User: The target is a fimbrial-type adhesion domain-containing protein from Providencia. Where does this 87-residue minibinder sit on it?

Target: MIIFFSGFCFAETYSLTIKVDVIESTCDIYGNDGPGNPIEVSFGEMNLNGFTSERYTRDIHYAIDCGGNTSSNPNLKLKFESDISDFDATLVKTSNPKLGLKIQADNKLLSPNEYRNFTYSNKPLLSVSPVLDEGKKIEFGAFTAIGRLKVEYQ

Starting binder: SELERRLREVKRKIRELLREGAEEVPDSPLILVEGYPDPESGEITLEEELEEYELLYEHIRDFIRRSRRERERRRRARAAGILPDLQ

The two are predicted to dock like this:
Amino acid sequence: MIIFFSGFCFAETYSLTIKVDVIESTCDIYGNDGPGNPIEVSFGEMNLNGFTSERYTRDIHYAIDCGGNTSSNPNLKLKFESDISDFDATLVKTSNPKLGLKIQADNKLLSPNEYRNFTYSNKPLLSVSPVLDEGKKIEFGAFTAIGRLKVEYQ
Amino acid sequence: SELERRLREVKRKIRELLREGAEEVPDSPLILVEGYPDPESGEITLEEELEEYELLYEHIRDFIRRSRRERERRRRARAAGILPDLQ
């Protein structure tokens, strides 16, 4: 009579329920220094005598990477998130209360915190220009502003 | 000089803030814009430059803090089923 050892364990059958939250891919946006770095824009030295916004327009250089399948030319929207200037709600706030920043997308005004629609193949040209509060005494000195560029699927 | 040391320190703190803010939302970059008057408008002293960078530090810090609070509010609303999971 042969006694068999049935082995050291029962194979326990586990009912495994896996909940997978599908996280939609967002597009990565980055400047010349690559992802995870701020984008810096400088007007350099500014001559305030005879000032015009057009003299100090600068491109905001950025790239969008929406991942592997962009052949569908997805519909996107972008905004420039920022504080709003005290004197004009269409301008980005700066550290100088008499100066705001005008953001444009393809040479059309992009107000702070408002979306502009585009398609992936037609990425807007973003630019920034300083705008002085006319009729007010100009405070001299360096100025700065901060914002965040956001891109989402429509 | 002492002013030069303090200026280097505040610039370092600003760079650290920007790095931390960028790492929190790596797919949505911070944009920093700056400008200053040309020398014909007058030179700024080291004291004035330090004050401007200290104000910049506070502005960046406050912006990042508000951005964190807004993201946390959205995260909580998403967990409660009030907002879609798009952000």

Expert: The site lies between two target strands, around I39 to S42 and F143 to L149. The binder slots a strand between them, and its second helix rests alongside. These structures and the binding outcomes, however plausible, are computed rather than measured.

User: Call the best design so far the template. Is D27H predicted to improve on it?

Expert: Yes, it improves. In the loop before the binder's strand, D27 hydrogen-bonds to target T26 but sits close to the like charge of target D28. Histidine hydrogen-bonds to D28 instead and keeps the backbone bond to target I29. Relieving that close repulsion probably helps, although binder S28 loses its bond to target L149. D27H enters the template.

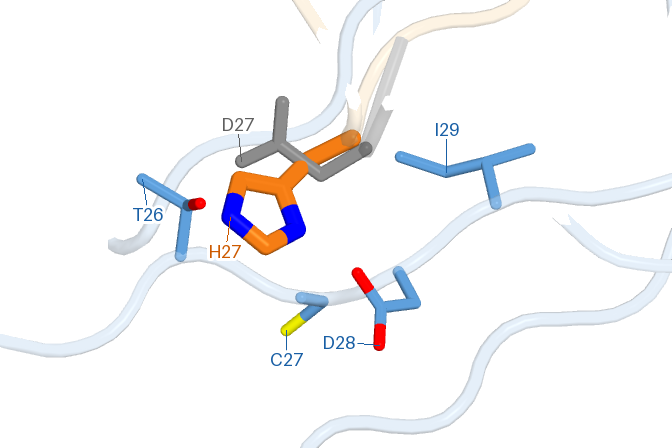
D27H, with the old side chain gray, the new one orange and target T26, C27, D28 and I29 blue. Each close-up shows one of several predicted models, with close polar atoms joined by dashes; the text counts only contacts that most of the models share.

User: What is the predicted binding consequence of Y36L?

Expert: None. This loop side chain trades contact with target A142 for target E45, while its backbone stays bonded to target G44 and M46. The backbone may matter more here than the ring. The template keeps Y36.

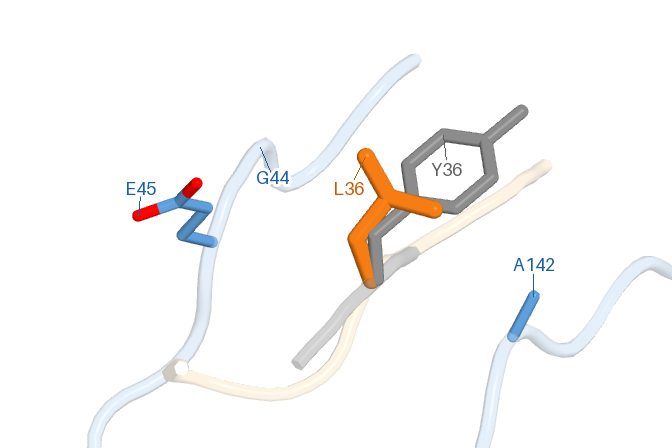
Y36L beside target G44, E45 and A142.

User: How does F63H stack up against the template?

Expert: Far behind in predicted binding. From the second helix, F63 lies against target E81, S82, I146, G147 and R148. The smaller, more polar histidine only grazes G147, and a new contact between binder H59 and target S95 does not compensate. The patch seems to need a broad hydrophobic ring, so F63 stays.

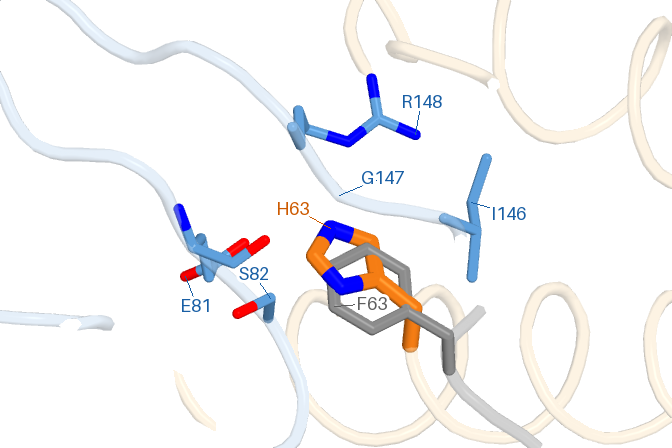
F63H with target E81, S82, I146, G147 and R148.

User: In which direction does V33P move predicted binding?

Expert: Sharply downward. V33, in the binder's strand, nestles against target F43 and L101 and pairs its backbone with target A145. The candidate cannot be placed reliably, so its contacts are unknown. Proline lacks an amide hydrogen and restricts the backbone, which likely disrupts strand pairing.

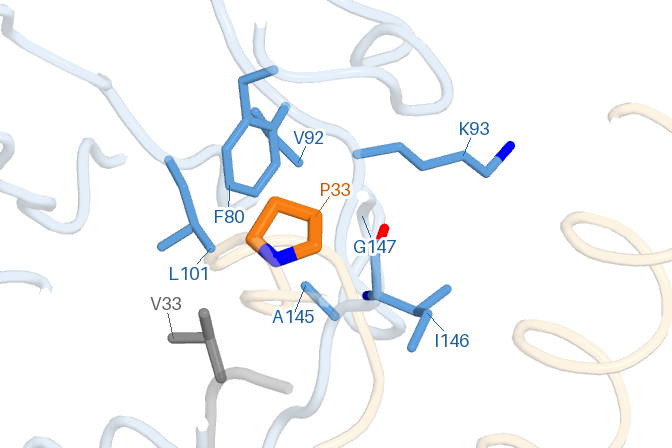
V33P laid onto the earlier design's pose, near target F80, L101 and A145.

User: Tighter or looser after I31P?

Expert: Much looser, by prediction. Strand residue I31 fills a hydrophobic pocket lined by target I39, F80, G147 and L149, with backbone bonding to G147. Again no dependable arrangement emerges. Proline plausibly spoils both the pairing and the fit, and neither proline is carried forward.

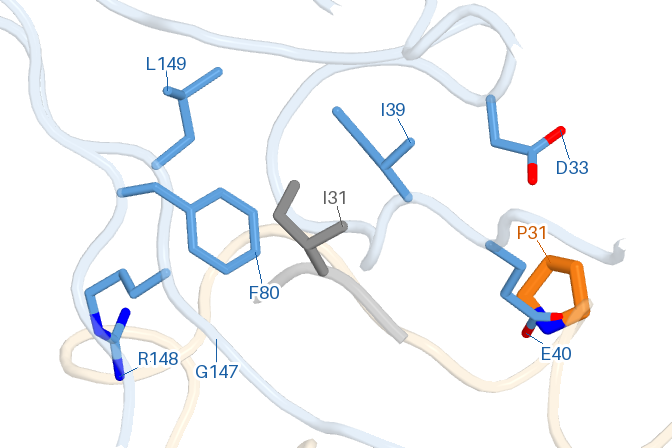
I31P laid onto the earlier design's pose, near target I39, F80, G147 and L149.

User: Is P29E+L32W+H59D expected to be an improvement?

Expert: No, a large step backward. In the template, loop residue P29 touches target I29, I39 and L149, while strand residue L32 pairs with target I39 and V41 and leans on E40. Helical H59 hydrogen-bonds to target D83 and touches I146. The candidate has no trustworthy placement. Charge among hydrophobic residues, extra bulk or repulsion from D83 could each hurt, but none can be singled out. All are dropped.

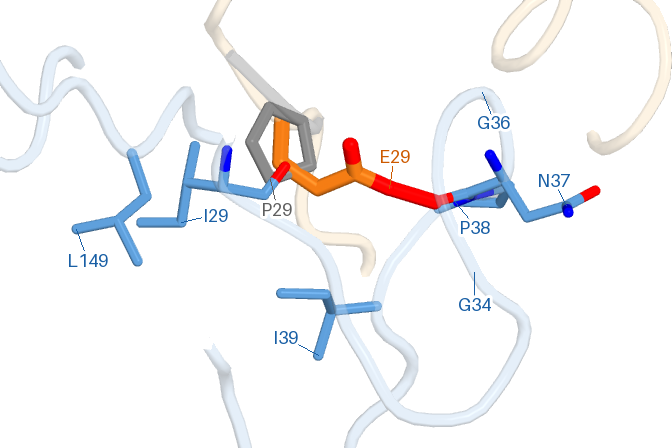
P29E with target I29, P38, I39 and L149.

User: Give a verdict on the computed effect of R74I.

Expert: None. Neither arginine nor isoleucine keeps a lasting target contact from this second-helix position, which probably explains the indifference. R74 remains.

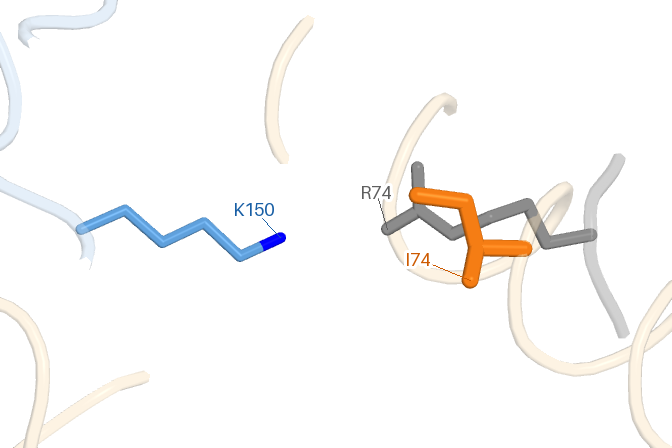
R74I with target K150.

User: How does H27E compare with the template?

Expert: Roughly level in predicted binding. Glutamate loses the hydrogen bond to target D28 but still touches it and keeps the backbone bond to target I29. So histidine's side-chain bond looks dispensable, and negative charge is tolerable, perhaps because glutamate's longer chain avoids the close repulsion seen with aspartate. H27 stays.

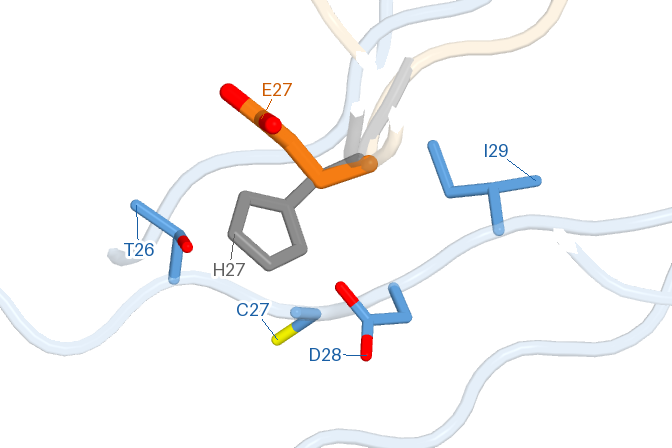
H27E beside target T26, C27, D28 and I29.

User: Which way does modelled binding go with I31W?

Expert: Steeply downward. Isoleucine fits among target I39, F80, G147 and L149, whereas the tryptophan candidate finds no convincing position. Hydrophobicity alone seems insufficient, as the large ring probably overfills the pocket. I31 is retained.

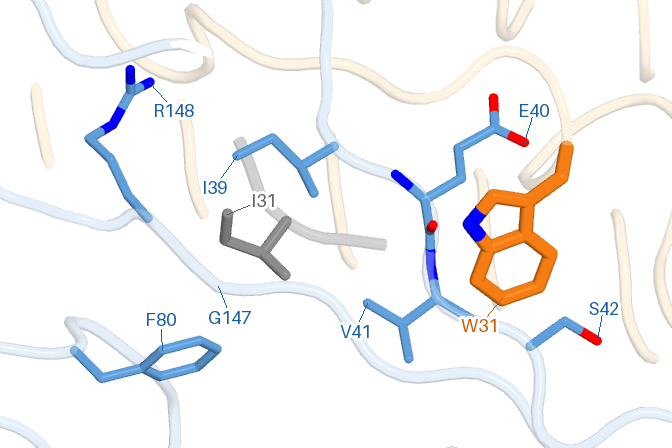
I31W laid onto the earlier design's pose, near target I39, V41, F80 and G147.

User: Is binding predicted to be tighter or looser after Q87Y?

Expert: Neither, really. The binder's terminal glutamine only brushes target I23 and E24, and tyrosine makes no persistent contact. This tail appears to contribute little, and the template is unchanged.

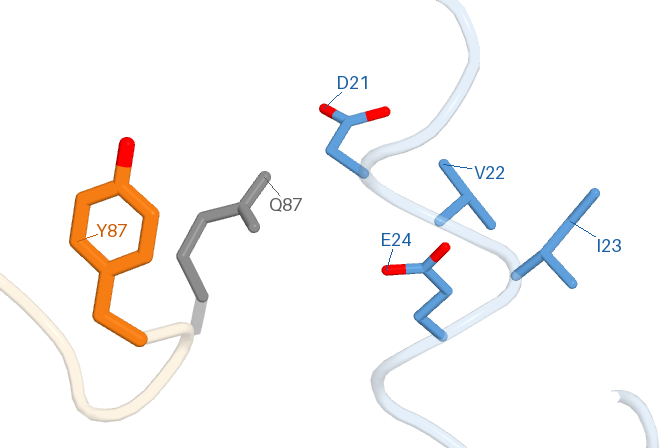
Q87Y with target D21, V22, I23 and E24.

User: Does D38Y improve predicted binding?

Expert: No, it is roughly equal. This loop position keeps its backbone bond to target M46, and tyrosine adds contact with target E45, M46 and N47. Elsewhere, binder A22 reaches target G36 and binder Y36 and P37 engage target G141, while binder F63 leaves target S82. The added contacts bring no evident benefit, so D38 stays.

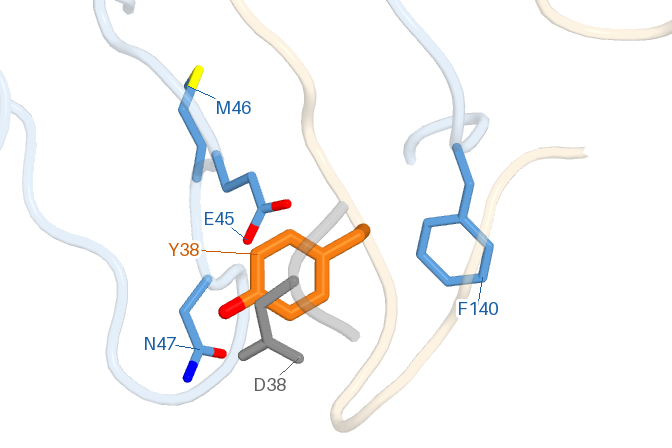
D38Y, with the old binder laid onto the new pose, near target E45, M46, N47 and F140.

User: Sum up the predicted consequence of I31F+I60W+Q87Y.

Expert: Decline, and a large one. In the template, I31 occupies its pocket, helical I60 rests on target I146 and Q87 hardly reaches the target. The candidate's placement is too uncertain to give contacts. Since Q87Y alone is neutral, crowding at binder position 31, 60 or both is the likelier cause. None is kept.

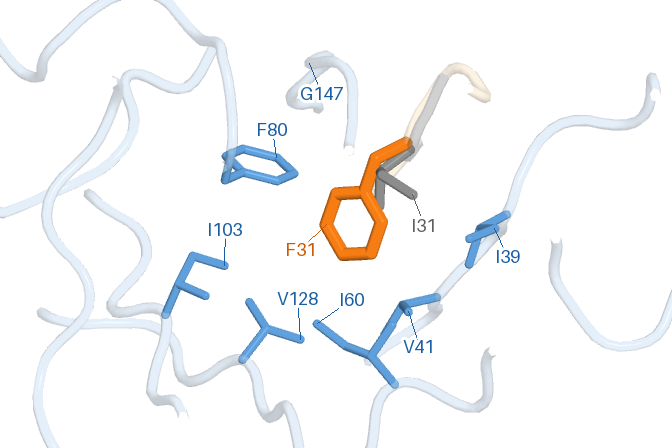
I31F among target I39, V41, F80 and G147.

User: Where does R74Y stand against the template?

Expert: About level, by prediction. Tyrosine, like arginine and isoleucine at this helical position, has no stable hold on the target, suggesting a spot outside the working interface. R74 stays.

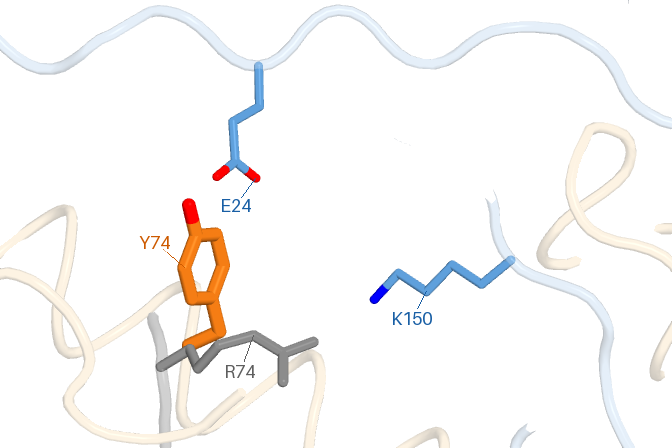
R74Y with target E24 and K150.

User: What direction does predicted binding take with E34K+D38K+G42N?

Expert: Strongly upward. In the strand, K34 preserves backbone pairing with target V41 and F43 and adds a hydrogen bond to target S42, which glutamate only touches. In the following loop, K38 keeps the backbone bond to target M46, adds another to target L48 and lies against target E45. N42 skims E45, where glycine has no lasting contact. Binder L18 also gains contact with target P38, though binder F63 loses target E81 and S82.

Replacing acids with lysines plausibly suits a target edge bearing E40 and E45, but no substitution is tested alone. They enter the template together.

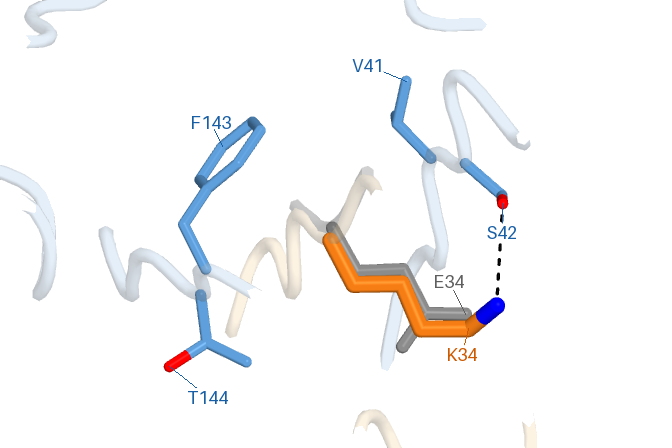
E34K with target V41, S42, F143 and T144.

User: Does L18V tighten or loosen binding?

Expert: It is predicted to loosen it greatly. Both side chains touch target P38 from the first helix. Elsewhere, binder K34 loses its hydrogen bond to target S42, and binder S41 and I44 lose target N47 and E45, respectively, while other contacts form. Valine is shorter and less suited to helices, so it may shift the binder, but the contacts do not clearly explain so large a drop. L18 stays.

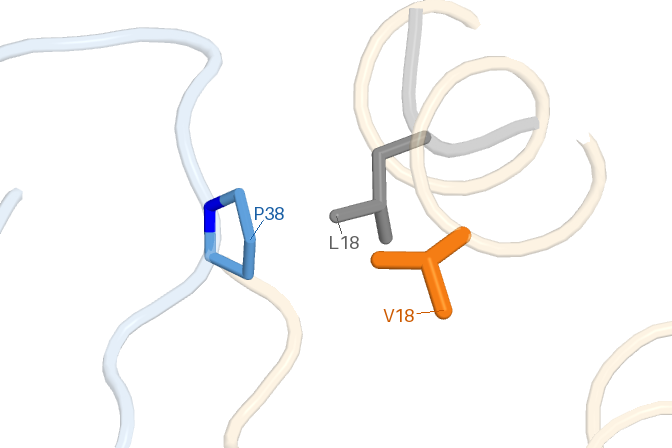
L18V beside target P38.

User: Is G21D a predicted improvement on the template?

Expert: Yes, it is. Glycine in the first helix makes no steady contact, whereas aspartate forms a salt bridge with target R148. That charge pairing is the likely reason, perhaps helped by new contacts from binder A22, V33 and F63 to target G36, A145 and G147, respectively. G21D joins the template.

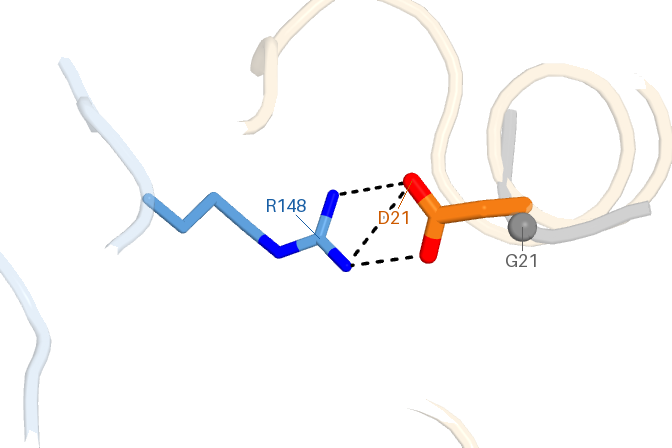
G21D with target R148.

User: What is the expected effect of A22L?

Expert: None. Alanine and leucine both meet target G36 from the first helix, and the extra bulk apparently finds nothing more to grip. A22 remains.

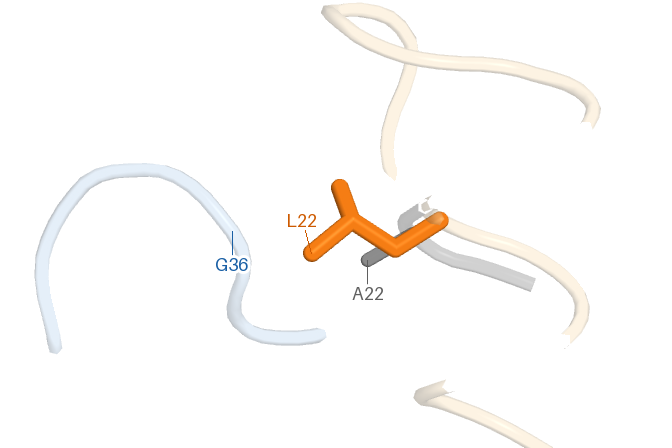
A22L beside target G36.

User: How does L56V measure up to the template?

Expert: Behind it in modelled binding. Both residues touch target T144 from the second helix, but binder V33 no longer nestles against target A145. The shorter, branched valine may support the helix and neighbouring strand less well. L56 stays.

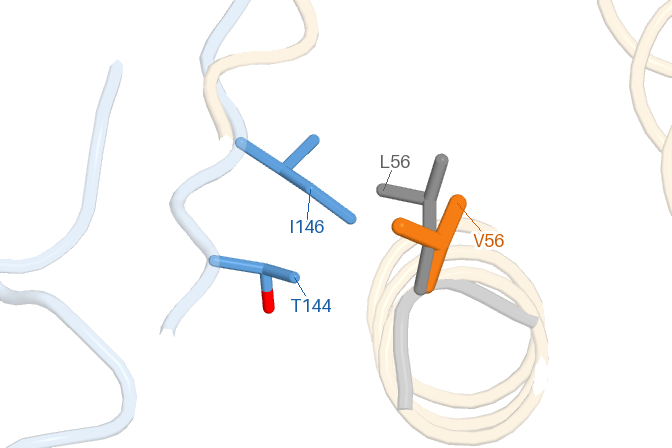
L56V with target T144 and I146.

User: Which design comes out best overall?

Expert: The one carrying G21D+D27H+E34K+D38K+G42N. It is predicted to bind far better than the start, with a confidently modelled interface.

Final binder: SELERRLREVKRKIRELLREDAEEVPHSPLILVKGYPKPESNEITLEEELEEYELLYEHIRDFIRRSRRERERRRRARAAGILPDLQ

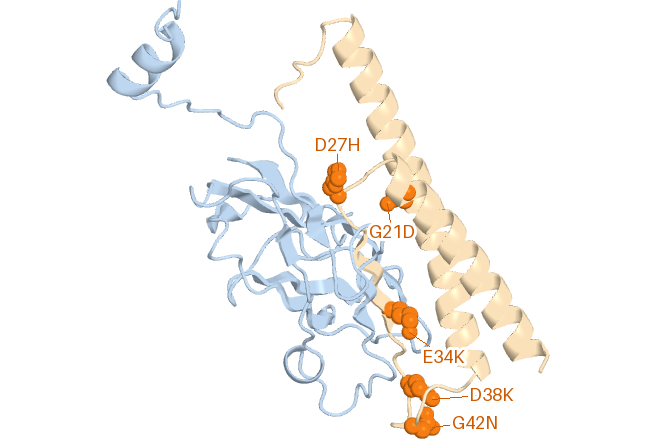
The whole final complex, with the target pale blue, the binder pale orange and side chains that differ from the start as orange spheres.

User: What does this target want from a binder?

Expert: The predictions favor a binder strand, roughly positions 30 to 35, that pairs its backbone with both sides of the site and tucks in branched hydrophobic side chains at I31 and V33. Around it, they favor phenylalanine at 63 over target I146 and G147, and leucines at 18 and 56 against target P38 and T144.

At the edges, they favor aspartate at binder 21 facing target R148, histidine or glutamate over aspartate at binder 27, and binder K34, K38 and N42 as a set along the target stretch from S42 to M46. The substitutions tried at binder 22, 36, 74 and 87 make little predicted difference.

They disfavor proline at binder 31 or 33, tryptophan at 31, histidine at 63 and valine at 18 or 56, along with the combinations P29E+L32W+H59D and I31F+I60W+Q87Y.